Minibinder design review: microcystin-dependent protein

The target is microcystin-dependent protein: MDELLATIKLFAGNFAPRGFMLCQGQILPISQYTALFSLLGTTYGGDGRTTFALPNLSSRAPIGQGQGPGLSRINLGQAGGAEQITLTIPNLPNHTHPVNVSSSDGTTNVPTDKVLASTSVVVERGGDAVPVLSYGSTPNAQLAATALGSTGGNIPVQLRNPFLGLNYIICVQGIFPSRN

The starting binder is: DQEEFEKALKELHKIWIEALDNNSEDLMEELRKKFEELQEKYADDPAKKEILEKLFEFMENKFKNQ

Predicted starting complex, target first:
Amino acid sequence: MDELLATIKLFAGNFAPRGFMLCQGQILPISQYTALFSLLGTTYGGDGRTTFALPNLSSRAPIGQGQGPGLSRINLGQAGGAEQITLTIPNLPNHTHPVNVSSSDGTTNVPTDKVLASTSVVVERGGDAVPVLSYGSTPNAQLAATALGSTGGNIPVQLRNPFLGLNYIICVQGIFPSRN
Amino acid sequence: DQEEFEKALKELHKIWIEALDNNSEDLMEELRKKFEELQEKYADDPAKKEILEKLFEFMENKFKNQ
């Protein structure tokens, strides 16, 4: 039995069989494909006077048009989605980085590979260390922005699942469909 | 048969393009008459009637809105 006009099928060959074309968004003359145009209109493109377009499924997965329960509406011929995104700060989970310090007395005044520690000074020869009060409880200022190094490269995150490329073919010469 | 119907659709499209190009109500009236003839000829064929109805609606709206 011949296929219904405008039927789309998966095809594993690297060509369009007789009566079919690849779904690659080709512009077709209405004068030559008038019955197909009556079914597709300009849903997929064309000027609607002398030309119309086939669907373009190259690098695209088809989805059902309409609105499923609790889902967004998809219109016939609508194209959308993205192959990748670049994350921005609002996309990150709310998080913090603790700044580790030592509650023990400091051992050096050279900061390389060290953490902040309790500060004390020996004022009198042979005397005990005297604490220097350098910590408080009220956070009302910030260190220089360069005090912490930056990280992250703004590399796009790929969104495509594993896939296998096949051809979509559309019947351009076939039986006229009727409504039920 | 299907070949005869497709030839008729091609003729309708040809007349319609000429009507658009010349902004001709006379050619559109000729087109409307041909659609009526085809609707009657294929009155018992739901698929062909649907094609004719969709095509007519599109052609009429495009002419009115040019």
């Amino acid at each position: 039995m011949d296929e219904l006009l405008a039927t789309i099928k998966l095809f594993a060959g690297n060509f369009a069989p007789r009566g079919f074309m690849l779904c690659q968004g080709q512009i077709l003359p209405i004068s030559q494909y008038t019955a197909l145009f009556s079914l597709l209109g300009t849903t997929y493109g064309g000027d609607g006077r002398t030309t119309f377009a086939l669907p373009n499924l190259s690098s695209r997965a088809p989805i059902g048009q309409g609105q499923g329960p609790g889902l967004s509406r998809i219109n016939l011929g609508q194209a959308g989605g993205a192959e990748q995104i670049t994350l921005t700060i609002p996309n990150l989970p709310n998080h913090t980085h603790p700044v580790n310090v030592s509650s023990s007395d400091g051992t050096t005044n050279v900061p390389t590979d060290k953490v902040l520690a309790s500060t004390s000074v020996v004022v009198e020869r042979g005397g005990d260390a005297v604490p220097v009060l350098s910590y408080g409880s009220t956070p009302n200022a910030q260190l220089a922005a360069t005090a912490l190094g930056s990280t992250g490269g703004n590399i796009p995150v790929q969104l495509r699942n594993p896939f296998l490329g096949l051809n979509y073919i559309i019947c351009v010469q076939g039986i006229f469909p009727s409504r039920n | 048969d299907q070949e005869e119907f497709e030839k008729a659709l091609k003729e309708l499209h040809k007349i319609w393009i000429e009507a658009l190009d010349n902004n001709s109500e006379d050619l559109m009236e000729e087109l409307r008459k041909k659609f009526e003839e085809l609707q009657e000829k294929y009155a018992d064929d739901p698929a062909k009637k649907e094609i004719l109805e969709k095509l007519f609606e599109f052609m009429e709206n495009k002419f009115k809105n040019q």

All structures and outcomes here are computed predictions, untested by experiment.

The first mutant changes lysine 54 to proline and phenylalanine 58 to methionine, both in the binder's third helix. Our model suggests that the pair hinders recognition of the target. Lys54 had grazed the target's Ser38 and Phe58 had rested against its Phe37, but the mutant cannot be placed reliably. Proline may disrupt the helix, or the aromatic ring may be missed. The starting design remains the current lead.

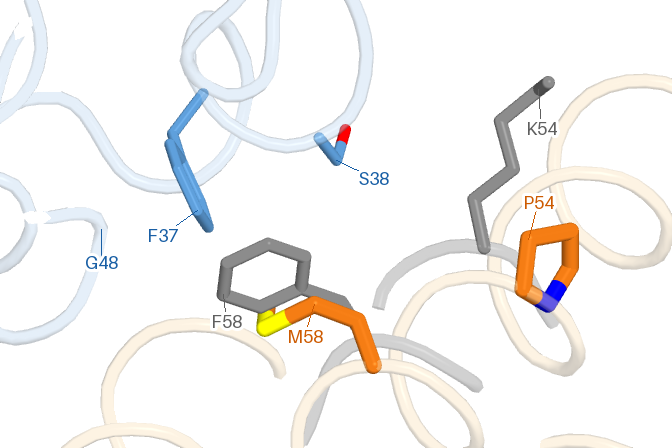
Lysine 54 to proline and phenylalanine 58 to methionine, with old side chains gray, new ones orange, and target Phe37, Ser38 and Gly48 blue. In every panel, a dashed line is a polar contact in that particular model; the text goes by what most predictions agree on, which may be fewer bonds.

With leucine 9 to methionine and tryptophan 16 to tyrosine in the first helix, plus proline 46 to glutamate in the third, the predicted hold on the target tightens. Tyr16 keeps tryptophan's contact with target Arg49 and adds a hydrogen bond to the Gly48 backbone. Met9 touches target Thr34 but leaves Ala35, while Glu46 only brushes Ser178 and Asn180. The new hydrogen bond is a plausible contributor, though no change is isolated. All three are carried forward.

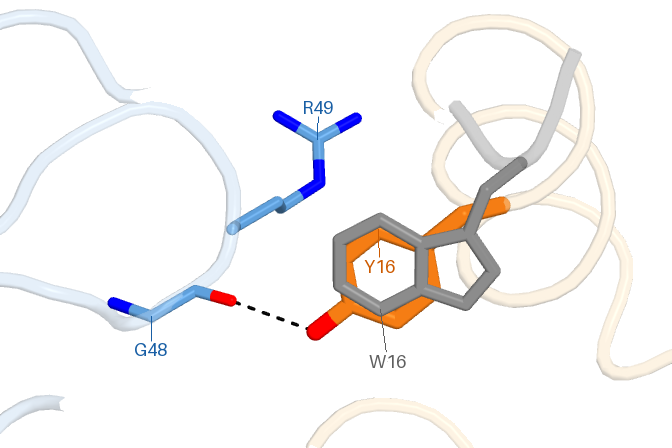
Tryptophan 16 to tyrosine, beside target Gly48 and Arg49.

Computed ranking of tyrosine 16 to glutamate, isoleucine 17 to leucine and phenylalanine 58 to alanine places this mutant far below the current lead. No dependable binding arrangement emerges. The changes remove the binder rings that met target Arg49 and the Phe37, Gly41, Thr42 and Gly48 patch, and reshape another neighbor of Arg49. Lost aromatic surface is a likely cause.

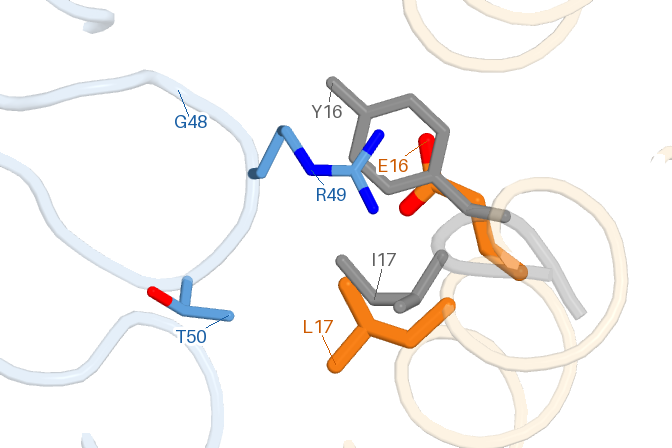
Tyrosine 16 to glutamate and isoleucine 17 to leucine, near target Gly48, Arg49 and Thr50.

Once isoleucine 17 is changed to valine and glutamate 50 to threonine, the binder is expected to grip more tightly than the current lead does. The shorter Val17 only skims target Arg49. The binder's Thr50 lies against target Arg179, giving up glutamate's hydrogen bonds to Ser178 and the Arg179 backbone. Meanwhile, binder Gln2 and Phe5 regain contact with target Phe176, and Met9 reaches Ala35, so the benefit may come from better overall seating. Both changes are kept.

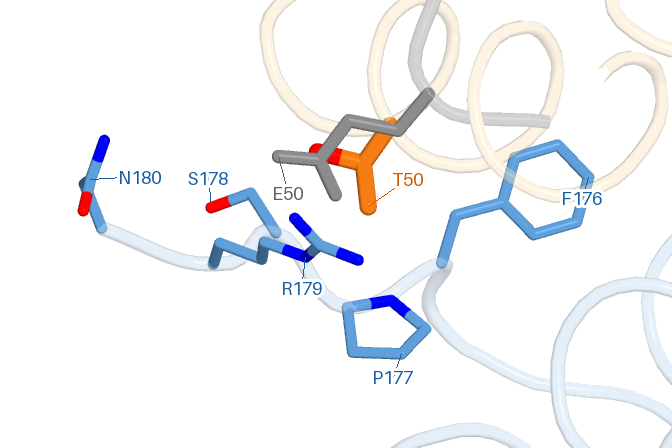
Glutamate 50 to threonine, alongside the target stretch from Phe176 to Asn180.

Carrying glutamate 60 to valine in the third helix, the binder forms a modelled interaction stronger than that of the current lead. Neither side chain touches the target consistently, so the contacts do not explain the gain. Val60 joins the current lead.

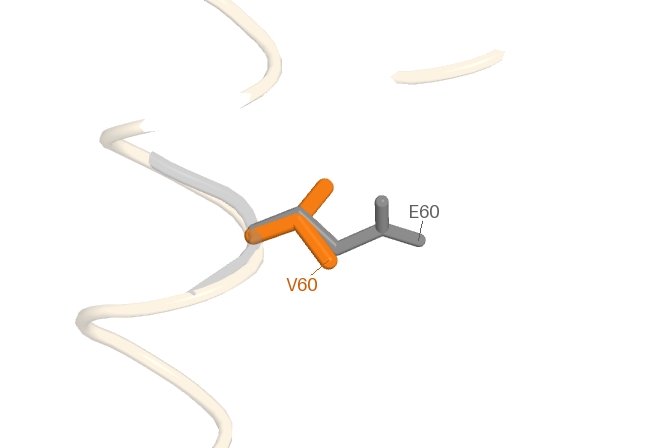
Glutamate 60 to valine, with no target residue near enough to draw.

Our model suggests that alanine 47 to phenylalanine, in the third helix, severely hinders recognition. Alanine touched target Phe176, and the ring reaches Leu39 and Pro177 as well. Elsewhere, however, binder Lys10 parts from target Ser31, Tyr16 from Arg49, and binder Thr50 from Ser178. The added bulk probably shifts the binder out of its seat, and the change is dropped.

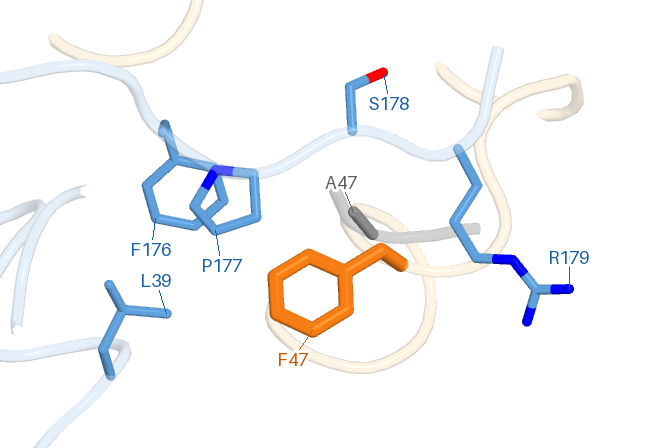
Alanine 47 to phenylalanine, with the old binder overlaid on the new pose, near target Leu39, Phe176 and Pro177.

With valine 17 to threonine, aspartate 21 to glutamate and isoleucine 51 to alanine, the predicted hold loosens sharply. The model finds no trustworthy pose. In the current lead, Val17 rests on target Arg49, Asp21 forms a salt bridge with it, and Ile51 fits against target Ala35, Leu39 and Phe176. Alanine could leave that hydrophobic patch underfilled, but the changes around Arg49 could also be responsible.

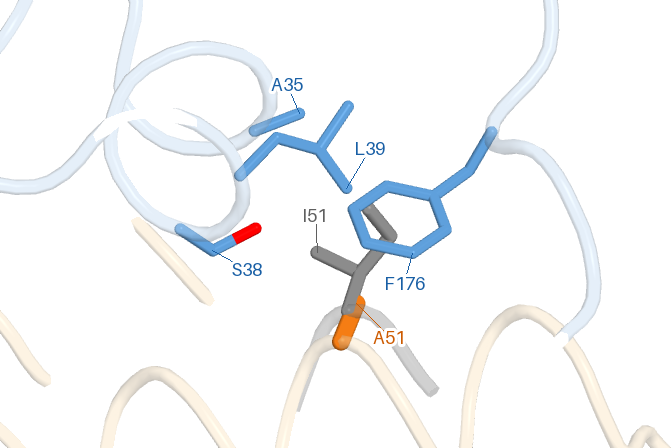
Isoleucine 51 to alanine, among target Ala35, Ser38, Leu39 and Phe176.

Computed ranking of aspartate 21 to leucine, in the first helix, puts it far below the current lead. Leucine cannot reproduce the salt bridge to target Arg49, and the binder's placement becomes uncertain. As the only change, it suggests that this arginine needs a charged partner here.

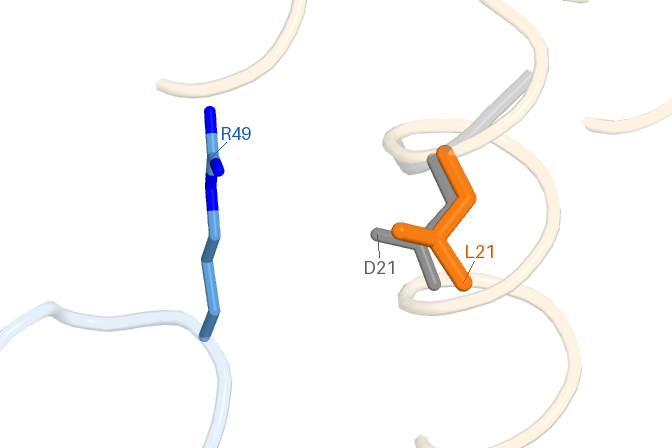
Aspartate 21 to leucine, next to target Arg49.

Once glutamate 46 is changed back to proline, the binder is expected to grip about as tightly as the current lead does. Glutamate brushes target Ser178 and Asn180, and proline brushes only Ser178. Such marginal contact suggests that position 46 contributed little to the earlier three-change gain. Glu46 stays.

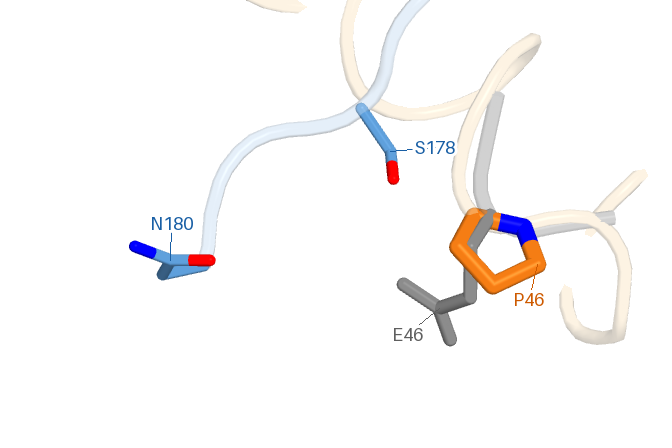
Glutamate 46 to proline, near target Ser178 and Asn180.

Carrying leucine 20 to glutamate, glutamate 46 to lysine and lysine 62 to leucine, the binder forms a modelled interaction far weaker than that of the current lead. Glu20 adds a salt bridge to target Arg49, and Lys46 hydrogen bonds to the Arg179 backbone. However, Leu62 trades lysine's hydrogen bond to the target's Asp47 backbone for contact with Gly48, and binder Tyr16 loses both its Gly48 bond and its Arg49 contact. The new polar links apparently cannot offset the disturbance along this loop.

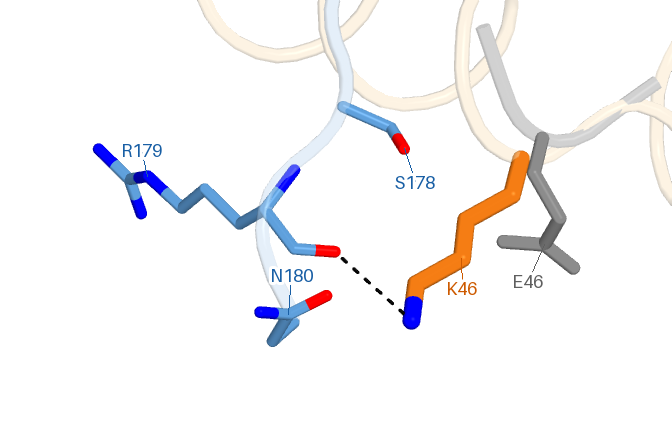
Glutamate 46 to lysine, beside target Ser178, Arg179 and Asn180.

Our model suggests that leucine 55 to tyrosine, in the third helix, greatly hinders recognition. Leucine nestles against Thr34, Phe37 and Ser38 on the target's helical surface, whereas tyrosine yields no reliable complex. A longer, rigid ring with a polar tip probably does not fit this space.

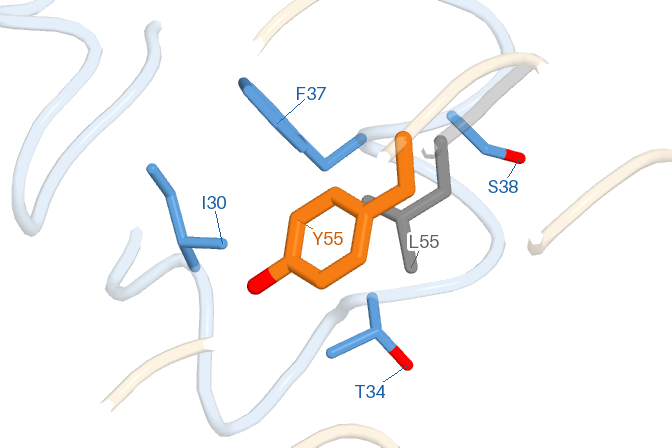
Leucine 55 to tyrosine, among target Ile30, Thr34, Phe37 and Ser38.

With histidine 13 to tyrosine and alanine 47 to asparagine, the predicted hold loosens greatly. His13, in the first helix, had touched target Ile30 and Ser31 and hydrogen bonded to the Arg49 backbone, while Ala47 sat against Phe176. The mutant's position is unresolved. Both replacements are larger, so crowding at either site is plausible.

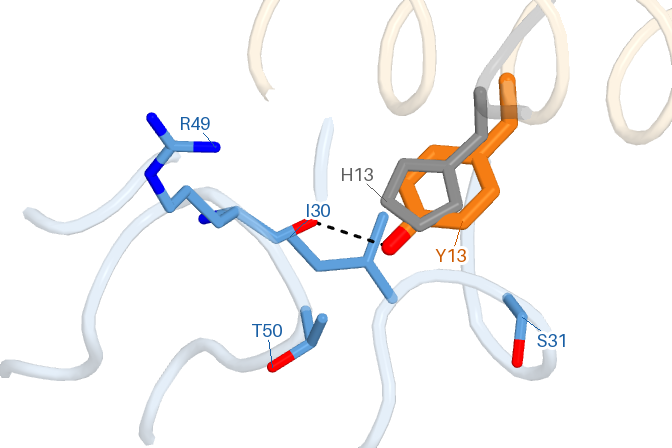
Histidine 13 to tyrosine, near target Ile30, Ser31, Arg49 and Thr50.

Computed ranking of leucine 20 to glycine and phenylalanine 58 to tryptophan leaves this mutant far below the current lead. Gly20 retains only a trace of leucine's contact with target Arg49. Trp58 keeps target Phe37 and Gly41, but exchanges Thr42 and Gly48 for Leu40 and Ser38, hydrogen bonding to the latter's backbone. The displaced ring, the lost leucine or glycine's weak helix preference could each contribute.

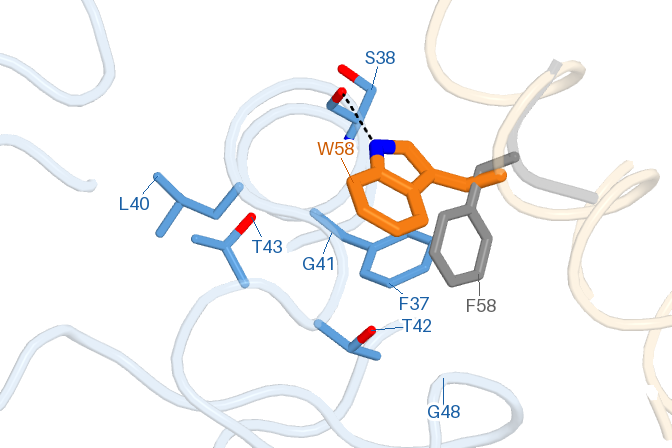
Phenylalanine 58 to tryptophan, with target Phe37, Ser38, Leu40 to Thr43, and Gly48.

Once alanine 47 is changed to arginine and lysine 54 to tyrosine, the binder is expected to grip far more loosely than the current lead does. Tyr54 looks favorable locally: it keeps contact with target Ser38 and Leu39 and replaces a like-charge approach to Arg179 with a hydrogen bond. But Arg47 only grazes target Phe176, and binder Gln2 and Phe5 lose that ring. Bulk at position 47 is again suspect, although tyrosine is not tested alone.

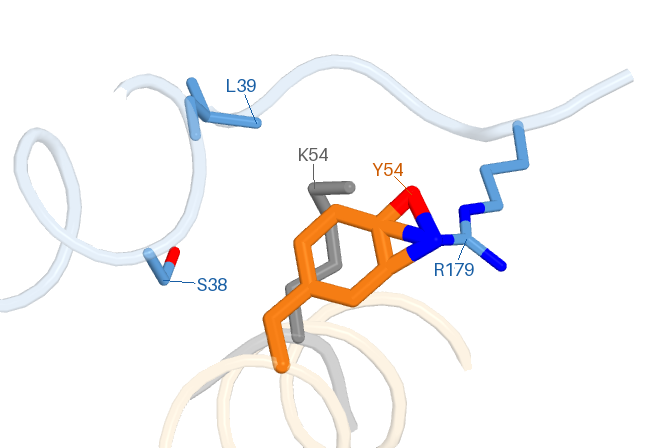
Lysine 54 to tyrosine, beside target Ser38, Leu39 and Arg179.

Carrying valine 17 to alanine, the binder forms a modelled interaction much weaker than that of the current lead. There, valine has settled against target Arg49, which alanine scarcely reaches. Position 17 seems to need more than a methyl group to support the arginine's side chain.

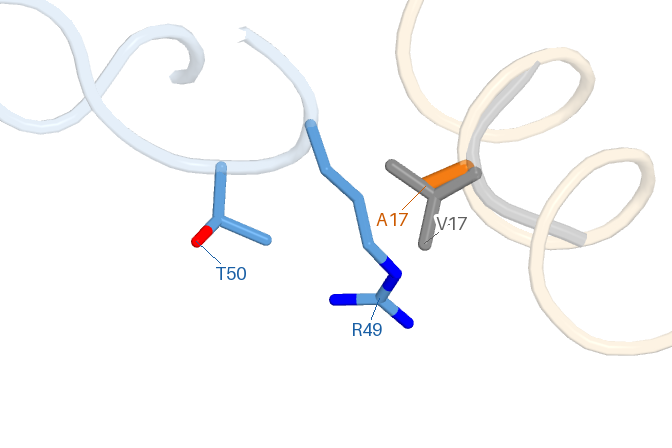
Valine 17 to alanine, near target Arg49 and Thr50.

The best design overall carries Met9, Tyr16, Val17, Glu46, Thr50 and Val60. It is predicted to bind far better than the starting design, with a confidently modelled interface.

Its sequence is: DQEEFEKAMKELHKIYVEALDNNSEDLMEELRKKFEELQEKYADDEAKKTILEKLFEFMVNKFKNQ

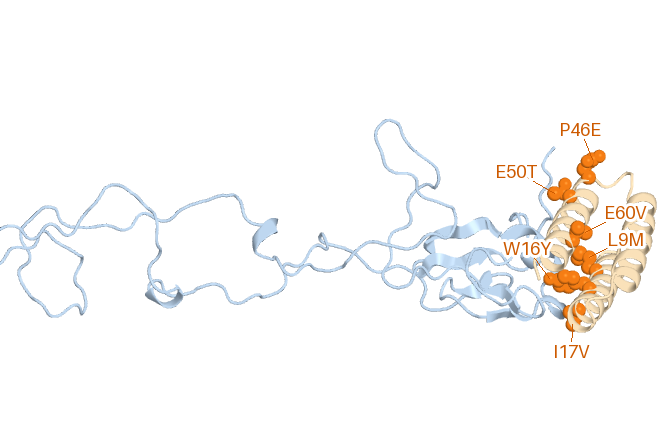
The final complex, with the target pale blue, the binder pale orange and the changed side chains as orange spheres.

The predictions favor a binder that surrounds target Arg49, with an aromatic hydrogen bond donor at 16, a branched hydrophobic residue at 17 and aspartate at 21. The best design also holds this loop through His13, Leu20 and Lys62, which are only ever changed alongside other residues. Against the target's helical patch and neighboring loop, the favored set is Ile51, Leu55 and Phe58, while beside target Phe176, position 47 appears to need a small residue. Position 46 accepts glutamate or proline, and valine is preferred to glutamate at 60 for reasons the contacts leave open. The models argue against adding bulk at 47 or 55, trimming 17 to alanine, removing the charge at 21, and gaining a local contact at the expense of the binder's overall seating.